Editing an antibody Fv against UPF0215 protein NEQ431

The target was UPF0215 protein NEQ431 from Nanoarchaeum equitans: MKKFARFIGIDDGYFVRNVHKKTKLIGAITKHTILDGVLSREITIDGDDVSEKIIDMIKNSNHYYQIRGIILYGITFAGFNIADVELIYKNLGLPIIIVMERPPKDIFYKAIEKYKPNGIELIKKAGPIYKTKTPFGYTYYQVYGIDKDTASNIINNLAIVSKIPEPARVAHMIARGVTKGDSSKPRAGGDSNPGPAG

The starting VH and VL, each numbered sequentially along its chain, were: VH: QVQLQESGPGLVKPSETLSLTCTVSGGSISDYYVHWVRQAPGKGLEWLGVIYYSGSTDYNTPFTSRLTISVDTSKNQFSLKLSSVTAADTAVYYCARDEYTVTFGSGYTYEGYFDYWGQGTLVTVSS VL: EIVLTQSPDFQSVTPKEKVTITCRASQSIGSYIHWYQQKPDQSPKLLIKYASESFSGIPSRFSGSGSGTDFTLTINSLEAEDAATYYCQQSDSWPYTFGQGTKLEIK

Folding the sequences together gives this model.
Amino acid sequence: MKKFARFIGIDDGYFVRNVHKKTKLIGAITKHTILDGVLSREITIDGDDVSEKIIDMIKNSNHYYQIRGIILYGITFAGFNIADVELIYKNLGLPIIIVMERPPKDIFYKAIEKYKPNGIELIKKAGPIYKTKTPFGYTYYQVYGIDKDTASNIINNLAIVSKIPEPARVAHMIARGVTKGDSSKPRAGGDSNPGPAG
Amino acid sequence: QVQLQESGPGLVKPSETLSLTCTVSGGSISDYYVHWVRQAPGKGLEWLGVIYYSGSTDYNTPFTSRLTISVDTSKNQFSLKLSSVTAADTAVYYCARDEYTVTFGSGYTYEGYFDYWGQGTLVTVSS
Amino acid sequence: EIVLTQSPDFQSVTPKEKVTITCRASQSIGSYIHWYQQKPDQSPKLLIKYASESFSGIPSRFSGSGSGTDFTLTINSLEAEDAATYYCQQSDSWPYTFGQGTKLEIK
Repeated sequence: MKKFARFIGIDDGYFVRNVHKKTKLIGAITKHTILDGVLSREITIDGDDVSEKIIDMIKNSNHYYQIRGIILYGITFAGFNIADVELIYKNLGLPIIIVMERPPKDIFYKAIEKYKPNGIELIKKAGPIYKTKTPFGYTYYQVYGIDKDTASNIINNLAIVSKIPEPARVAHMIARGVTKGDSSKPRAGGDSNPGPAG
Repeated sequence: QVQLQESGPGLVKPSETLSLTCTVSGGSISDYYVHWVRQAPGKGLEWLGVIYYSGSTDYNTPFTSRLTISVDTSKNQFSLKLSSVTAADTAVYYCARDEYTVTFGSGYTYEGYFDYWGQGTLVTVSS
Repeated sequence: EIVLTQSPDFQSVTPKEKVTITCRASQSIGSYIHWYQQKPDQSPKLLIKYASESFSGIPSRFSGSGSGTDFTLTINSLEAEDAATYYCQQSDSWPYTFGQGTKLEIK
């Protein structure tokens, strides 16, 4: 039963700010660690539409009632398009785990204050950052609608080739593949720094 | 292969404006951010500021009133202007690349380390 | 602003020996520290990124470690070409800052 639980990993694709207006949003559905489906939408660079696109993508999928949780690769998408975990949870009834390779830099928080001040409340809703040890190093995560120890177990069950759980890792690869043409392994050490949003 | 090359006058009089350019070749300027770093003779490295492809900037606090960093996309060039210079502004000036990365996890970022540096250009402030 | 303090300021070292350079941050910066080598009259060269990740093409004798406020660059089996000044740099907060440098000379 647990071996076959479905999760959806969410990530966005490659873009160049001030060149592209939109990029891809990818949902990778896994049955345990095996890819079972791929969903896509477009989201606005530095926009406000990622939460609604996540809701729409999942709710209108054939997998909705089988999905047991959402794994977000970070809280920001396409720059300053920030997920509202409360809104997503309220509309889907699915627990949310936000995963990160490294804790956010001070620069990240200052950029939100400067360029997307309405995003501060969305950041606060995601709660404190925890860490869990995996065979591949420490994974940093936040939770909504699920306790941190249950989320830690889920992360460790799904982290089979890197410290990032397979649903999020596969979503990342697909998103890069379709937007940049090459799904190269995730960049080591890539942390958010603010790009110019205007 | 990406290459960065600084150019500009090597001698500037006190109270005037120091003006330098950084010319980028071998890559798209939309794929990274350019920082300016300087090094006074016999001293350490000092970060001056960064410009994004969009033209937005962040400056080191002591320089916010004197420093202008800009980009000319038609020429693949980044420019630095430092006004009201004194002898304390004598230094080797470098432009350096910070690769732009849109990654998942911690959100939206560039790397934060400098993988390519220009050769540097010495600017002397003297009467 | 985050102050990075390196130790030592200067060291005269024997080839093939192990060298350790430390960098201490005035506040926690996670792993957002990078190490550079600068030879006389040359631009800095990136050695280590994110505290411990070797940059492409860097000899394996260079390694980094640490997290939070205390970081170390280690050169195992020093070679004559390693005579240079070494800088740490943080990228956690604006402004980016560098340590004051550590000069290594070969005996």

All structures and binding effects here were computed, and only experiments could confirm them.

1. The first variant made the edit VH Y108W in CDR-H3. The starting design had no reliable placement on the target, so the tyrosine's partners were unknown. Predicted affinity was essentially unchanged, and the starting design was retained. The larger aromatic ring left the placement unresolved.

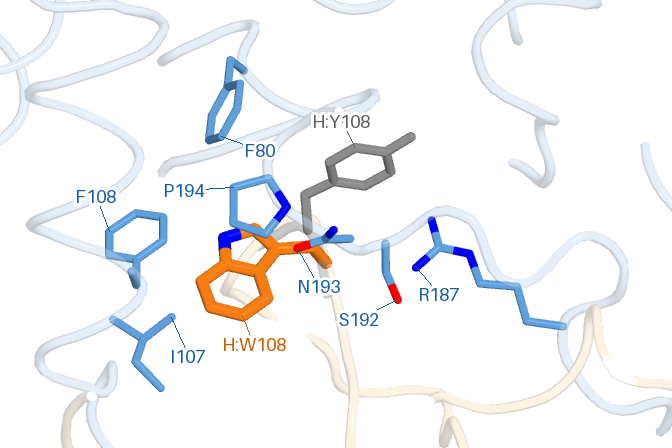
VH Y108W is shown with the old side chain in gray, the new one in orange, and target residues including F80, I107 and F108 in blue. The close-ups each come from a single predicted structure, whose polar contacts are dashed; a bond that most other predictions lack is treated as absent in the text.

2. VH V102K+T103E+Y110W changed three CDR-H3 residues, again with no known partners. This variant was predicted to bind far better and became the best design so far. A defined pose emerged, in which VH K102 formed salt bridges with target D11 and D12 and hydrogen-bonded to the backbone of target T76. VH E103 paired with target K185, while VH W110 lay against target I107 and made a backbone hydrogen bond to target K105. Complementary charges and nonpolar packing plausibly helped, but no single edit could be credited.

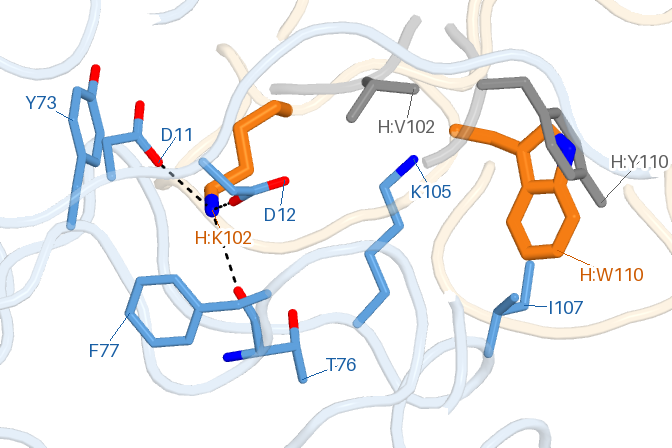
VH V102K+Y110W is shown with target D11, D12, T76, K105 and I107.

3. VH F104Y added a hydroxyl to a CDR-H3 ring that rested against target R102. The edit was predicted to be tolerated, without gain, and was not kept. The pose shifted, placing VH Y104 against target I75, M100, P104 and F108, with a backbone hydrogen bond to target T76. This nonpolar patch looked suitable for an aromatic ring, so the contacts did not explain the lack of benefit.

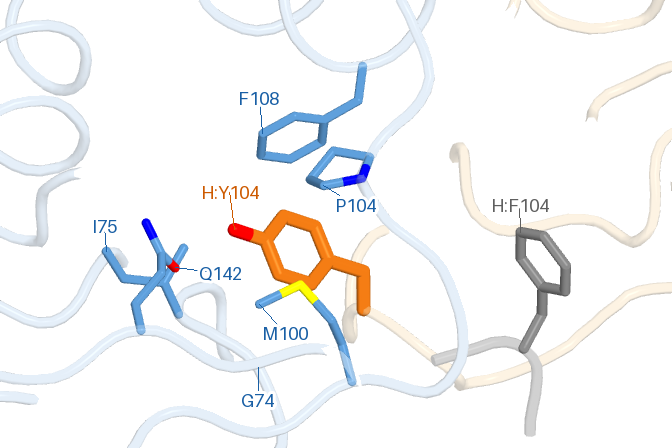
VH F104Y is shown with target I75, M100, P104 and F108, the old binder overlaid on the new pose.

4. VH E103N+G112E removed one CDR-H3 charge and introduced another. VH E103 had formed a salt bridge with target K185, and VH G112 had grazed target K105. The pair was predicted to be severely damaging and was discarded. No dependable pose remained. Losing the salt bridge, or replacing a flexible glycine with a bulkier acid, may have unsettled the loop.

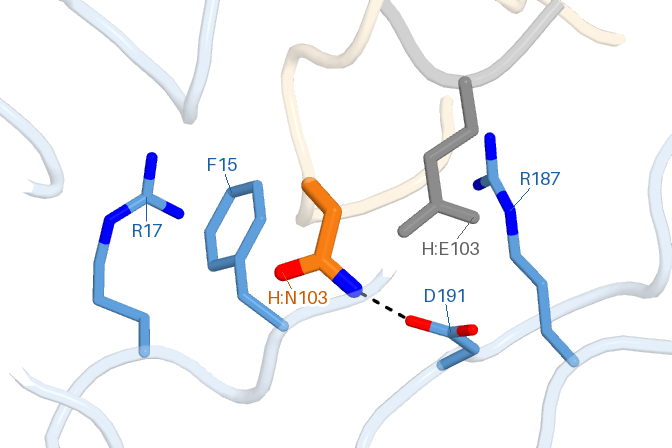
VH E103N is shown with target F15, R17, R187 and D191, the old binder overlaid on the new pose.

5. VH S56E+Y100T+F104Y spanned CDR-H2 and CDR-H3. VH S56 had hydrogen-bonded to target Y115, VH Y100 had brushed target R17, and VH F104 had leaned on target R102. Predicted affinity was higher, making this the best design so far. In a shifted pose, VH Y104 nestled against target I75, M100, P104 and F108 and hydrogen-bonded to target Q142, while its backbone paired with those of target I75 and T76. VH T100 made a backbone hydrogen bond to target K185, and VH E56 had no persistent partner. Since VH F104Y alone had been neutral, the gain probably required at least one of the other edits.

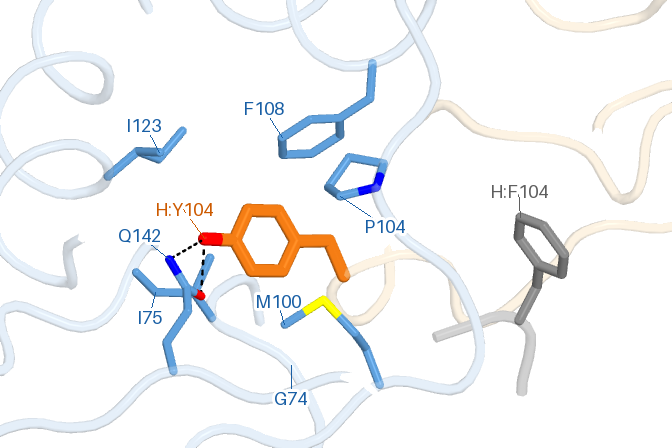
VH F104Y is shown with target I75, M100, P104, F108 and Q142, the old binder overlaid on the new pose.

6. VH E56D shortened the CDR-H2 glutamate, which had no lasting contact with the target. The edit was predicted to weaken binding slightly, so glutamate stayed. VH D56 lay against target Y115, but the pose moved and the salt bridge between VH D31 and target K180 disappeared. Such losses elsewhere may have outweighed the new packing.

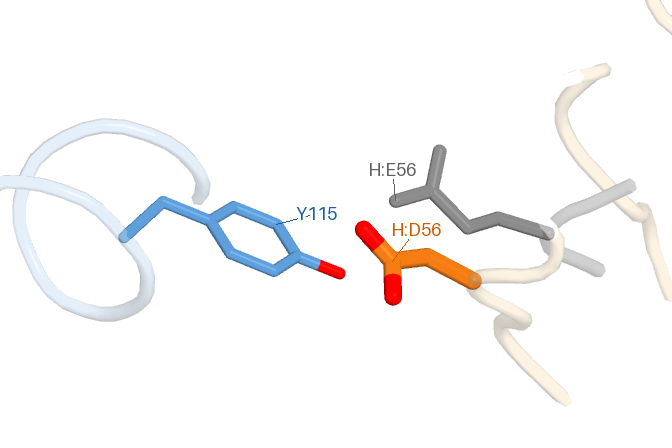
VH E56D is shown with target Y115.

7. VH Y108W enlarged a CDR-H3 tyrosine that now sat against target R17, F80 and Y115. The variant was predicted to bind worse and was set aside. Tryptophan kept those neighbours and added target A111, but hydrogen bonds were lost between VH Y104 and target T76, and between VL D92 and target D106. Accommodating the bigger ring may have disturbed the surrounding interface.

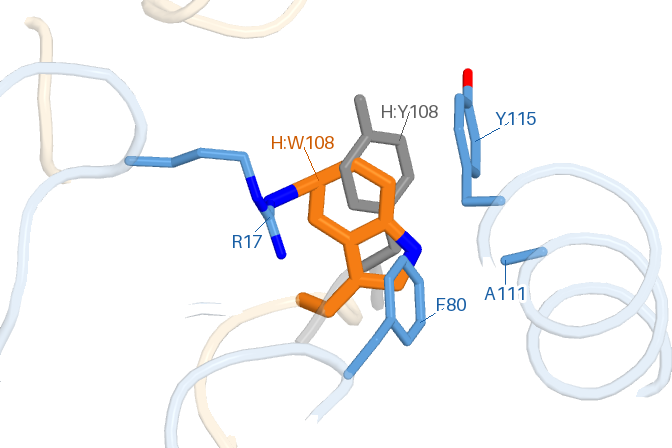
VH Y108W is shown with target R17, F80, A111 and Y115.

8. VH E56S restored the original CDR-H2 serine in place of the glutamate, which lacked a stable partner. Predicted affinity was lower, and VH E56 was retained. The serine only skimmed target Y115, and VH Y53 moved from target V16 to R17 as the pose shifted. This reversal isolated a contribution from the glutamate in variant 5, although direct contacts did not explain it.

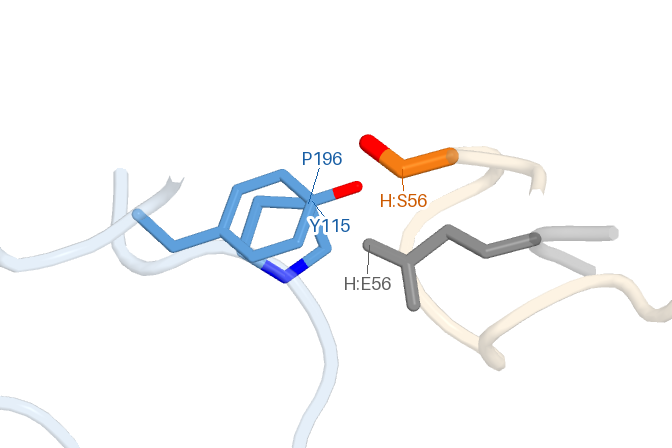
VH E56S is shown with target Y115 and P196.

9. VH Y108W+T109I was combined with VL D92N in CDR-L3. VH Y108 had contacted target R17, F80 and Y115, VH T109 had just reached target F108, and VL D92 had hydrogen-bonded to the target backbone at D106 and I107. The combination was predicted to be tolerated, leaving the best design so far unchanged. VH W108 kept the tyrosine's neighbours, VH I109 pressed against target F108, and VL N92 preserved the backbone pairing. The added edits apparently offset the tryptophan's cost, perhaps through the isoleucine's nonpolar contact.

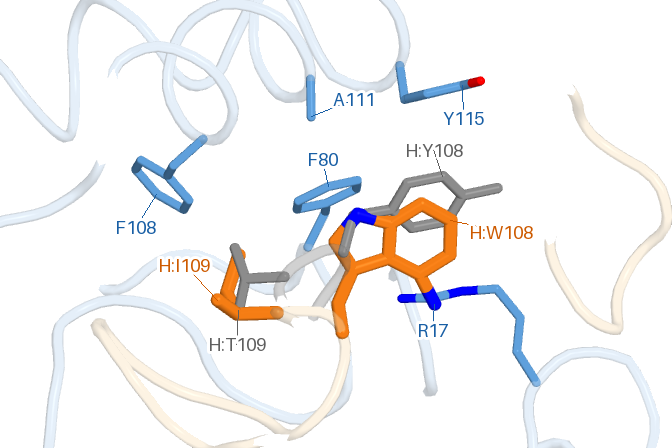
VH Y108W+T109I is shown with target R17, F80, F108 and Y115.

10. VH T101D placed an acid in CDR-H3 where threonine had lightly touched target K185. It was predicted to be slightly advantageous and gave the new best design so far. VH D101 only grazed target K105, but the pose changed: VH E56 hydrogen-bonded to target Y115 and VH Y108 to target D46, while VH K102 lost its salt bridges to target D11 and D12. The small gain probably reflected this wider exchange of contacts.

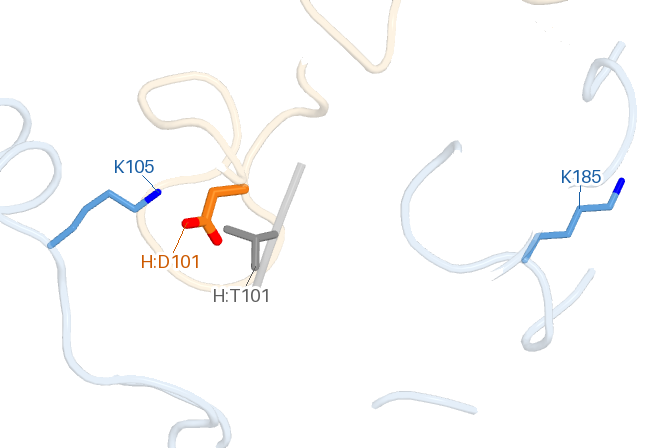
VH T101D is shown with target K105 and K185.

11. VH E56S+D101T restored two starting residues, alongside VL S93Y in CDR-L3. VH E56 had hydrogen-bonded to target Y115, VH D101 had brushed target K105, and VL S93 had made marginal contact with target D106 and I107. Predicted affinity was far lower, and the edits were dropped. The Fv could no longer be placed reliably. Both reversals undid earlier gains, and the tyrosine may have crowded the adjacent backbone pairing, but their shares could not be separated.

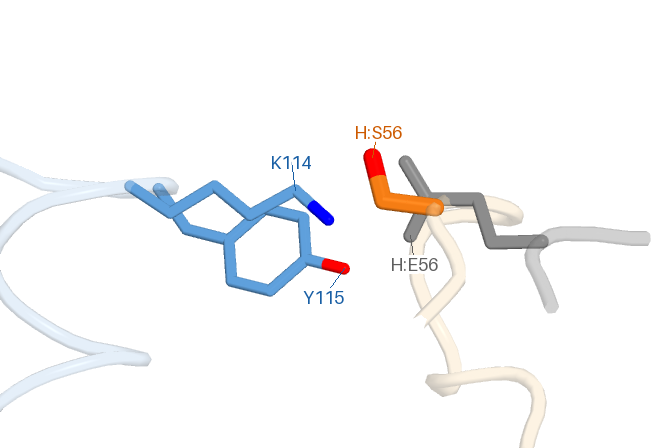
VH E56S is shown with target K114 and Y115.

12. VH V50Y+E56D in CDR-H2 accompanied VL D92N. VH V50 had no regular target partner, VH E56 had bonded to target Y115, and VL D92 had paired with the backbone of target D106 and I107. The variant was predicted to bind about equally well and was not adopted. Despite a pose shift, VH D56 and VL N92 kept those hydrogen bonds, and VH Y50 found no steady partner, which plausibly explained the small effect.

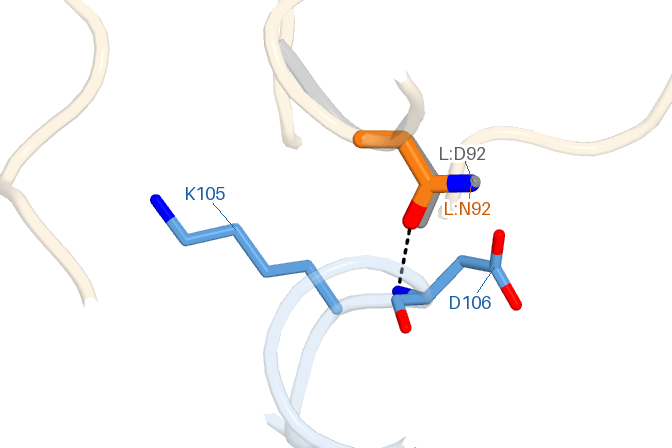
VL D92N is shown with target K105 and D106.

13. VH E103Y replaced a CDR-H3 glutamate that hydrogen-bonded to the backbone of target E101 while lying near that residue's negative charge. The edit was predicted to weaken binding and was not carried forward. VH Y103 hydrogen-bonded to target E101 and to the backbone of target G189, G190 and D191. However, the pose moved, breaking hydrogen bonds from VH E56 to target Y115, VH Y108 to target D46 and VL D92 to target D106. Those losses may have cost more than relieving the charge repulsion gained.

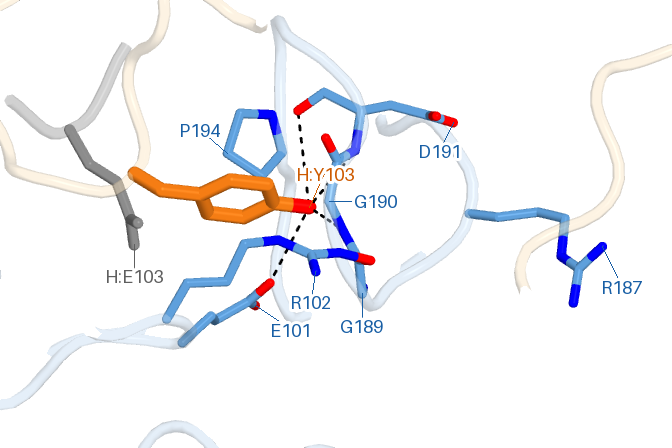
VH E103Y is shown with target E101, G189, G190, D191 and P194.

14. VH E56D was paired with VL D92N, changing the residues that bonded to target Y115 and to the backbone of target D106 and I107, respectively. Predicted affinity stayed about level, and neither edit was kept. Those hydrogen bonds survived a shift in pose, and VH D56 added a salt bridge to target K114. The similar side chains seemed largely to do the same jobs.

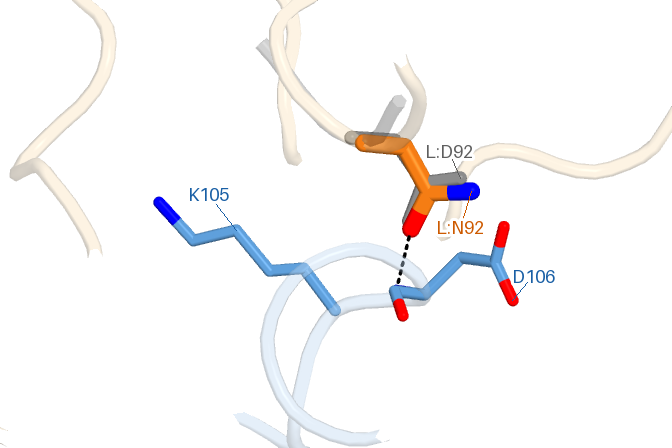
VL D92N is shown beside target K105 and D106.

The best design overall was variant 10, carrying VH S56E+Y100T+T101D+V102K+T103E+F104Y+Y110W with VL unchanged. It was predicted to bind far better than the start, with moderate confidence in the modelled interface. Its sequences were: VH: QVQLQESGPGLVKPSETLSLTCTVSGGSISDYYVHWVRQAPGKGLEWLGVIYYSGETDYNTPFTSRLTISVDTSKNQFSLKLSSVTAADTAVYYCARDETDKEYGSGYTWEGYFDYWGQGTLVTVSS VL: EIVLTQSPDFQSVTPKEKVTITCRASQSIGSYIHWYQQKPDQSPKLLIKYASESFSGIPSRFSGSGSGTDFTLTINSLEAEDAATYYCQQSDSWPYTFGQGTKLEIK

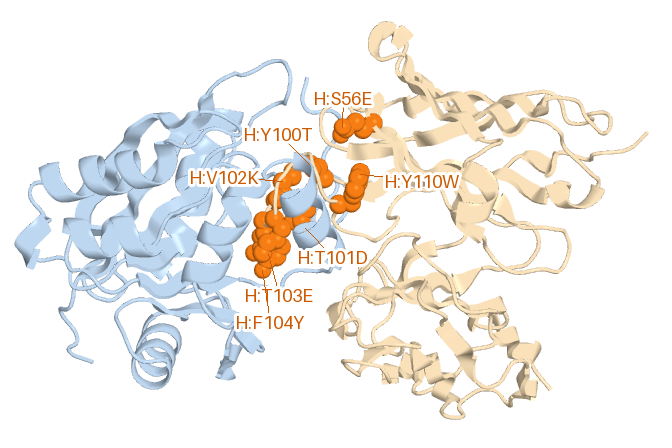
The final complex is shown with the target in pale blue, the binder in pale orange, and side chains that differ from the start as orange spheres.

The predictions favored an interface centred on CDR-H3 aromatics: VH Y104 against target M100, P104 and F108, VH Y108 among target R17, D46, F80 and Y115, and VH W110 on target I107. VL W94 and Y96 also covered target I107. Polar contacts surrounded this core, including salt bridges from VH D31 to target K180 and VL E53 to target R102, and backbone pairing at VL 92 with either aspartate or asparagine.

The predictions also favored glutamate at VH 56 and 103 and, slightly, aspartate at VH 101. VH K102 arrived with the largest gain, though its salt bridges did not persist. As single edits, serine at VH 56, tyrosine at VH 103 and tryptophan at VH 108 were disfavored, as was aspartate at VH 56 to a lesser degree. The combinations most worth avoiding were VH E103N+G112E and VH E56S+D101T with VL S93Y. Extra contacts at one position tended not to raise predicted affinity when hydrogen bonds were lost elsewhere.